# Substitutions in a minibinder against the LexA repressor

Target, the bacterial LexA repressor: MLTPTQDRALTFIRRYLKRRGYAPSLIEIAEGIGISSKGTAHRHVQALAEAGAIRLIAGRKRGIELVETAQASKLSLPLLGAIAAGQPIEAIPGQDRLDLADYLLGDNRYALQVKGDSMIGIGILDGDLVIIERCDTAEDNAIVVALIDDQEATLKRLRRLKSGRIKLIAENPDIPPMIYAAKRVRIQGVLVCQLRRYQ

Starting binder: SSSSSSSKVPLLLRIREGKKMRFFLIEIDPDKLNGDDDDDDDAAYEVVANQEIDEEDNDENAEEVIKLMEEIVEELKEEEEEEQ

Modelled complex:
Amino acid sequence: MLTPTQDRALTFIRRYLKRRGYAPSLIEIAEGIGISSKGTAHRHVQALAEAGAIRLIAGRKRGIELVETAQASKLSLPLLGAIAAGQPIEAIPGQDRLDLADYLLGDNRYALQVKGDSMIGIGILDGDLVIIERCDTAEDNAIVVALIDDQEATLKRLRRLKSGRIKLIAENPDIPPMIYAAKRVRIQGVLVCQLRRYQ
Amino acid sequence: SSSSSSSKVPLLLRIREGKKMRFFLIEIDPDKLNGDDDDDDDAAYEVVANQEIDEEDNDENAEEVIKLMEEIVEELKEEEEEEQ
């Protein structure tokens, strides 16, 4: 736990780094938190480093780095628990924070907006955002982005038939499955995430 | 709603992680997405609900989880309206 003065020093350092792109000097920290002693500012900075809030680079005048970036802070969720209607929600074991960057920004991923109703049976609706991991093959029953005859891509459940043909299955009972020769189908990726914003 | 510009925005996420599927309902605070607030260690969003299901479960379980989370969204809107 930081003291109030240490918290003010950390807040000043964080703000200065964000605005300037480089770390404040000890003199600037002292002025920014309203103390007249460079030695007192040095003590606070040392305490912040010992607490793990910053990292000091030896031999540099402006050698203060934040241990956590503002980007990581904005993408992390405090795990406060939740109320589900009629059921308890378990906390994520061993972690107090959810890091959305780890889920959304993985290597080789891109986003698409869903158009149409072919996947409503698994809760994917028109207008949803889906995150696709690029790949040219996928396991049976995966939800894939498939390009048919080099035309528009479609989002469907994949099934490979024993004949070598590809069955693309809509998750909508009103839409029949479609079967194609394998050479007509190019898999572009697999669904890894879906997002829906409510107004 | 004619609530203030600081109204929180509910967001549903469905994430496939290995053999598991995780659902989160979060609220995003648009006022906290800007980086000018120098004393704010709080995240710009809060987890309101989460549910995990195994990928081997049928997709009907996924639809049921989403319906439950949408009921929570409606409750959140009702609570916000009462606070105003």

Every structure here is a prediction, and every binding outcome is inferred from those structures rather than measured.

## I15Q+A62S+E63D+E71I

The mutant I15Q+A62S+E63D+E71I is predicted to weaken binding relative to the starting design, which remains the baseline. On the binder's first strand, Q15 lies against target Y103 as isoleucine did. In its second helix, S62 and D63 give up faint contacts with the target's I120–I122 loop, while position 71 stays out of the interface. A polar amide may suit the aromatic ring less well, but no substitution is tested separately.

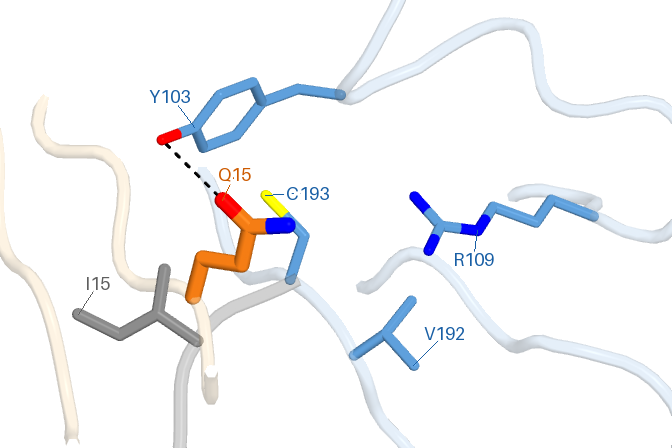
Binder I15Q near target Y103, V192 and C193, with the old side chain gray, the new one orange and target residues blue. Throughout, dashed lines are the polar contacts of just the one model drawn; the description keeps to bonds found in a majority of the models.

## K8M

With K8M, computed binding is about the same. Neither side chain at this binder loop position holds a contact with the target. The pose shifts, bringing binder E17 against target Y103 and binder E63 against target G121, but the substitution is not kept.

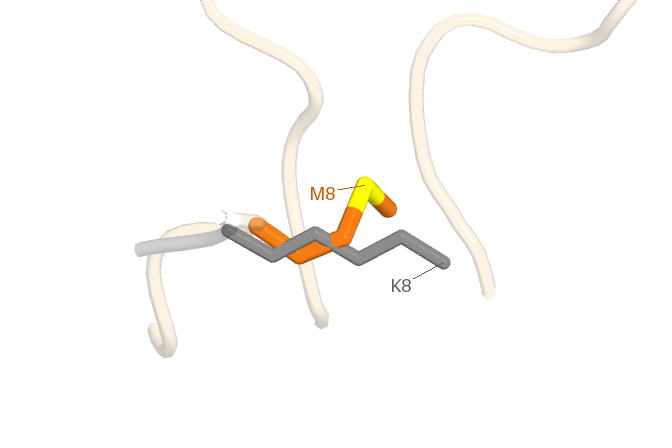
Binder K8M, with the old binder laid onto the new pose and no target residue near enough to draw.

## P10V+N34E+V48M+K77L

P10V+N34E+V48M+K77L leaves the modelled interaction essentially unchanged, and the baseline stands. Binder V10 preserves proline's packing and backbone hydrogen bond with target Y198, while positions 34 and 48 make no lasting contact. Binder L77 cannot form lysine's hydrogen bond to the backbone of target Q199, which suggests that this bond is dispensable.

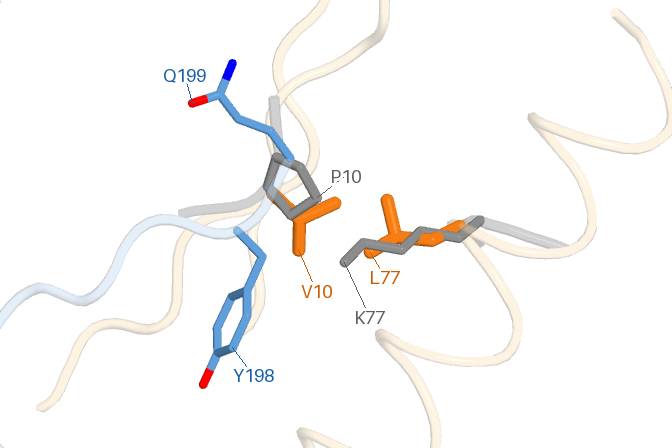
Binder P10V and K77L beside target Y198 and Q199.

## D36A+Y45M+V47N+E63K

Predicted binding holds roughly level for D36A+Y45M+V47N+E63K, so none of these is adopted. On the binder's third strand, M45 covers target L75 and L100 as tyrosine did, implying that a flexible nonpolar chain can replace the ring. Binder K63 settles against target G121, N47 grazes target L77 and L80, and A36 loses a marginal contact with target K18.

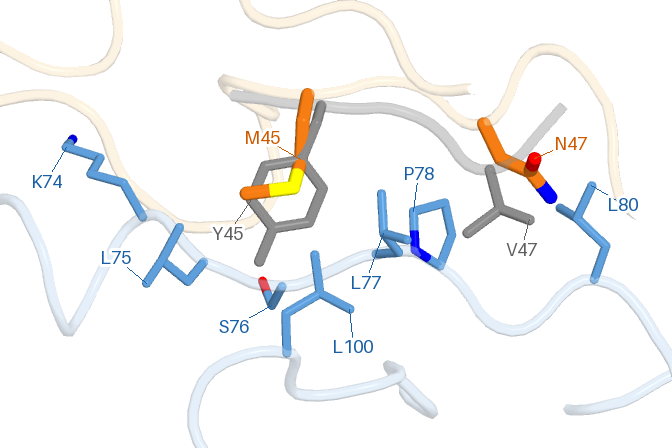
Binder Y45M and V47N with target L75, L77, L80 and L100.

## P10Y+D38S+Y45F+V47I

P10Y+D38S+Y45F+V47I makes little difference to computed binding and is set aside. Binder F45 moves from target L75 and L100 to L77, and binder I47 reaches target L77 and L98. One set of hydrophobic contacts seems to be traded for another. Binder Y10 keeps the backbone bond to target Y198, and S38 is uninvolved.

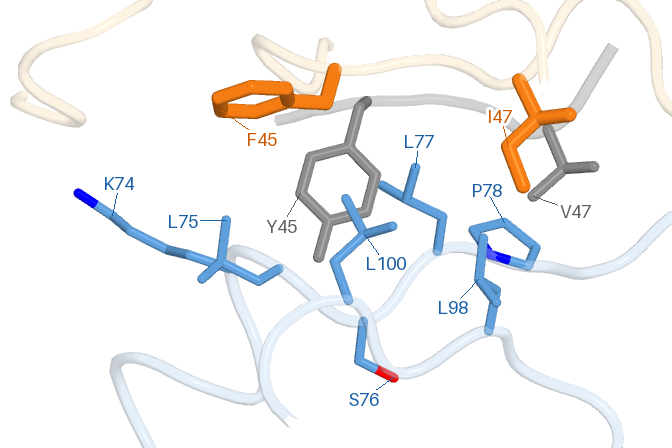
Binder Y45F and V47I among target L75, L77, L98 and L100.

## D41E

After D41E, the modelled interaction is much as before, and the baseline is retained. Binder D41 only brushes target R14, and glutamate, with the same charge, finds no steady partner. This loop position appears to contribute little.

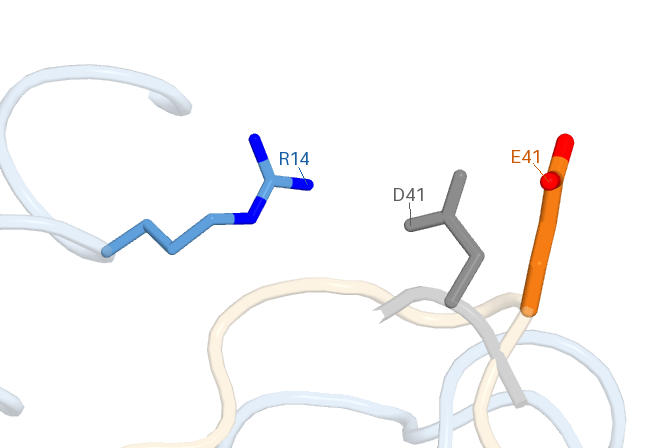
Binder D41E near target R14.

## L13F+R16K+Y45E+I66T

For L13F+R16K+Y45E+I66T, computed binding goes down sharply, and the mutant is dropped. Binder T66 loses isoleucine's contact with target G123. Binder K16 keeps its backbone bond to target V192 but no longer rests against it, whereas F13 still meets target L104 and L195. Binder E45 leaves target L100, lying against K74 and L77 and hydrogen bonding to the L75 backbone. Lost packing and a carboxylate among leucines are both plausible costs.

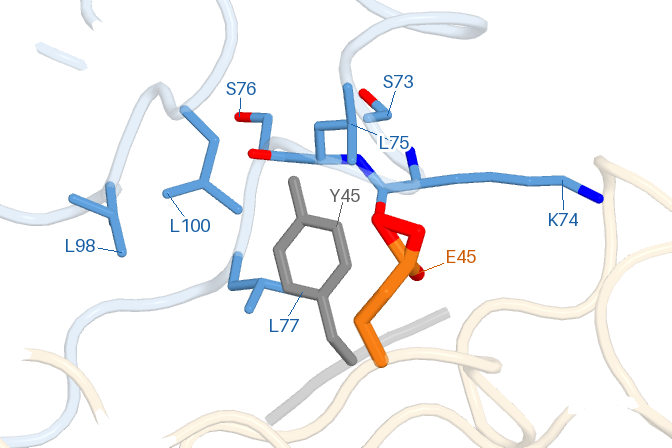
Binder Y45E with target K74, L75, L77 and L100.

## N50V+E63V

N50V+E63V is predicted to strengthen binding and becomes the baseline. Binder V50 forms a backbone hydrogen bond with target I83 that asparagine lacked, perhaps because valine favors an extended strand. Binder V63 nestles against target I122, where glutamate only skimmed I120 and G121, so a nonpolar side chain now meets a nonpolar partner. Either substitution, or both, could account for the gain.

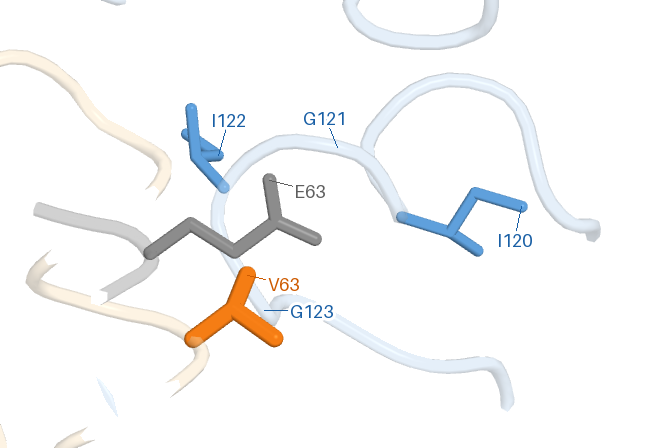
Binder E63V beside target I120, G121, I122 and G123.

## L11R+R14F+V63Q+E70D

With L11R+R14F+V63Q+E70D, the modelled interaction gets much weaker than that of the new baseline, which stays. Binder R14 had hydrogen bonded to target Q194 and the I122 backbone. In a different pose, F14 pairs its backbone with target R196 and Y198, while binder R11 leaves target R197 to take over R14's former partners.

Binder Q63 loses target I122, and the shorter D70 loses both the salt bridge to target R196 and the hydrogen bond to Y198. Moving the arginine may encourage the strand to realign, though the losses on the helix could matter as much.

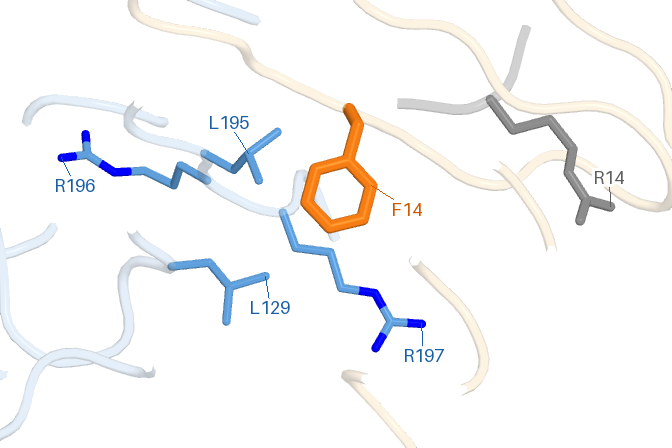
Binder R14F near target L129, L195, R196 and R197, with the old binder laid onto the new pose.

## E17S+F24Y+I26W+E70M

Predicted binding for E17S+F24Y+I26W+E70M is far weaker, and nothing is carried forward. Binder M70 still touches target Y198, but lacks glutamate's hydrogen bond to it and the salt bridge to target R196. Binder S17 loses its hydrogen bond and packing with target Y103. On the second strand, Y24 leaves target L98, while W26 gains firmer contact with target L77 and L100. The added bulk apparently cannot repay the lost polar bonds.

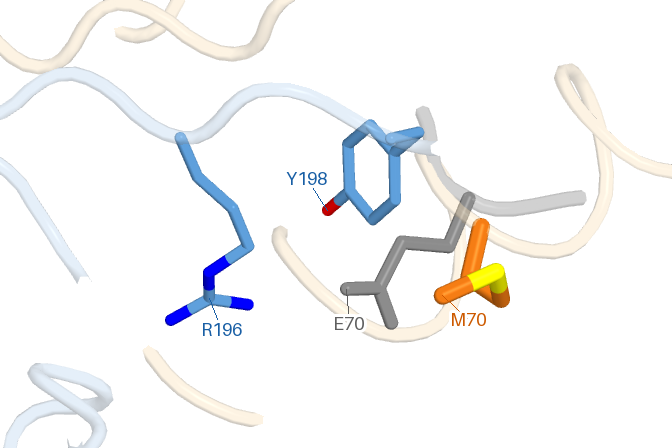
Binder E70M with target R196 and Y198.

## L11K+A62P

L11K+A62P is predicted to weaken binding greatly and is discarded. Leucine at binder position 11 lay against target R197, and lysine puts a positive charge beside that arginine. Neighboring binder V9 and P10 lose their packing with target R197 and Y198. Binder P62 meets target I122 more fully than alanine did, although D59 loses that contact. Charge repulsion is the likelier cause, but it is not isolated.

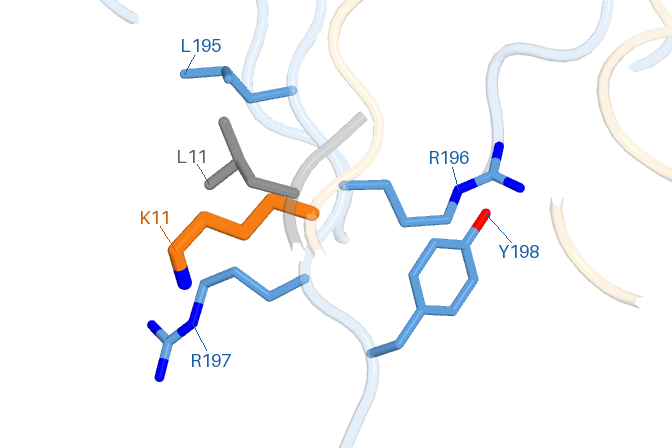
Binder L11K beside target R196, R197 and Y198.

## A49D

With A49D, computed binding goes up, and the substitution joins the baseline. Alanine on the binder's third strand only grazed target I83, and aspartate has no steady target partner. The pose shifts, and binder L12 stops packing against target R196. These contacts do not explain the gain.

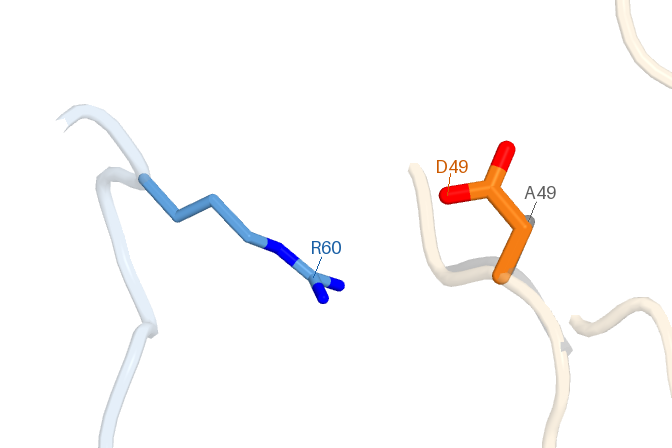
Binder A49D and target R60, with the old binder laid onto the new pose.

## P10Y

P10Y alone leaves predicted binding about where it was and is not retained. Tyrosine, like proline, lies against target Y198 and pairs with its backbone. Since valine did so too, this binder position seems to work largely through its main chain.

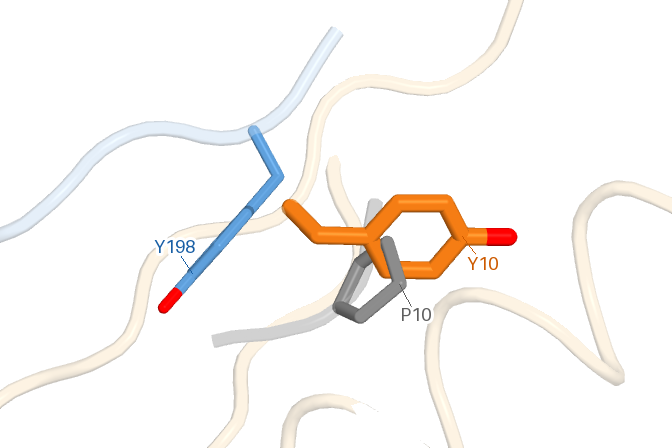
Binder P10Y beside target Y198.

## P10Y+R16F+A62P+V73I

Under P10Y+R16F+A62P+V73I, the modelled interaction gets stronger, and all four substitutions enter the baseline. Binder R16 offered only a backbone bond to target V192. F16 keeps it and lays its ring over target L191, V192 and C193, a hydrophobic stretch suited to an aromatic group. Binder P62 rests on target I122, I73 maintains contact with target Y198, and Y10 retains only its backbone bond. The salt bridge to target R157 passes from binder D59 to E55.

F16 is a plausible source of the gain, though it is not tested alone. That P62 is tolerated here also points to L11K as the earlier liability.

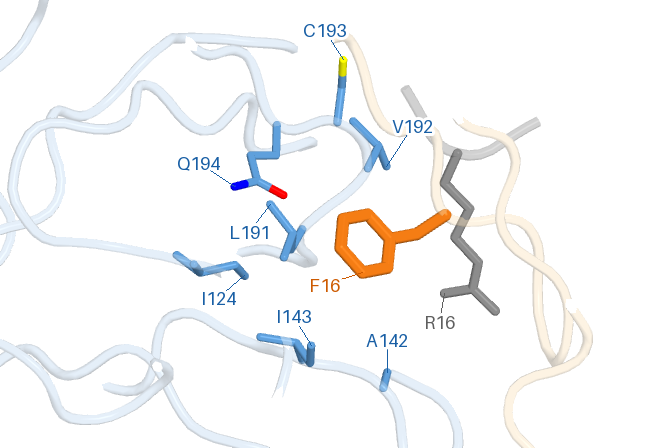
Binder R16F with target L191, V192 and C193.

## R14L+I28F+P62Y+V63T

R14L+I28F+P62Y+V63T sends computed binding far down, so the baseline holds. Binder L14 preserves backbone pairing and packing with target Q194, but cannot supply arginine's side-chain hydrogen bonds to Q194 and the I122 backbone. Binder T63 also loses target I122, although Y62 still touches it. Weaker anchoring of this target loop probably outweighs the new contacts of binder F28 with target L79 and A82.

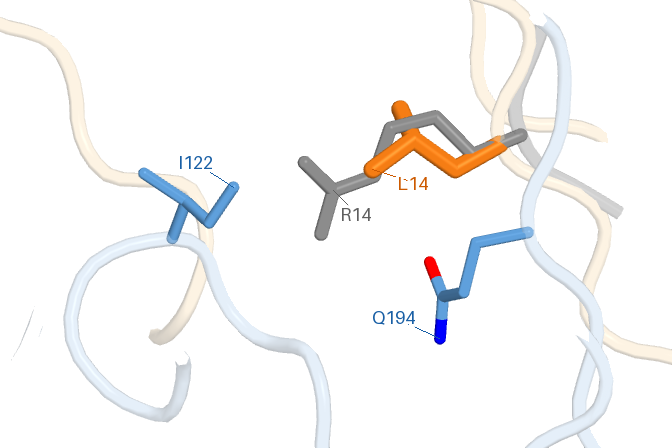
Binder R14L near target I122 and Q194, with the old binder laid onto the new pose.

## V47I+E80L

V47I+E80L has no appreciable effect on predicted binding and is not adopted. Binder I47 just reaches target R60, where valine had no partner, and position 80 stays clear of the target. Extra hydrophobicity seems to offer little without a surface to cover.

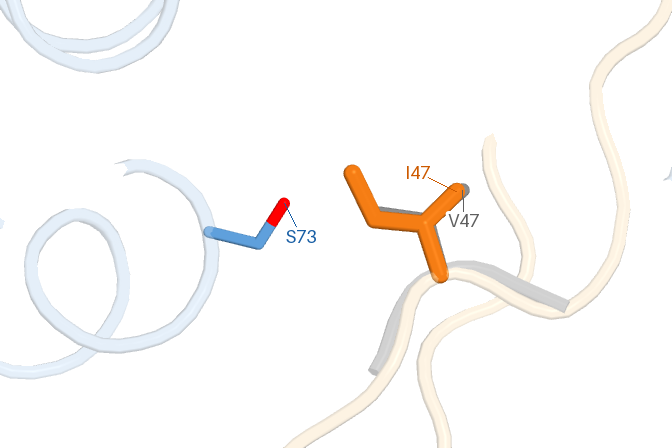
Binder V47I and target S73, with the old binder laid onto the new pose.

## P10Y+R16F+A49D+N50V+A62P+E63V+V73I

These accumulated substitutions give the best design overall, whose predicted binding is far stronger than that of the start.

Final binder: SSSSSSSKVYLLLRIFEGKKMRFFLIEIDPDKLNGDDDDDDDAAYEVVDVQEIDEEDNDENPVEVIKLMEEIIEELKEEEEEEQ

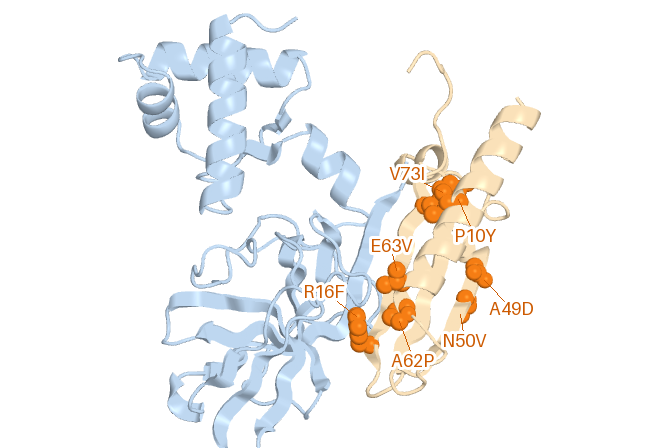
The final complex, with the target pale blue, the binder pale orange and side chains that differ from the start as orange spheres.

## What LexA wants from a binder

The predictions favor a binder strand whose backbone at positions 10, 12, 14 and 16 pairs with target Y198, R196, Q194 and V192. Position 10 accepts varied side chains. Position 14 appears to need arginine, which links target Q194 to the I122 backbone, while binder E70 has the length and charge to engage target R196 and Y198.

Nonpolar packing surrounds these anchors: binder F16 on target L191–C193, I15 on target Y103, P62 and V63 on target I122, I66 on target G123, and I73 on target Y198. Binder V50 is part of a favorable pair, and D49 helps for reasons the contacts leave unclear.

The models disfavor a positive charge at binder position 11 near target R197, an acid at position 45 among the target's leucines, and replacement of binder R14 or E70. Each warning is an inference from mutants with several substitutions. Together they suggest adding hydrophobic contact around the polar anchors while leaving those anchors intact.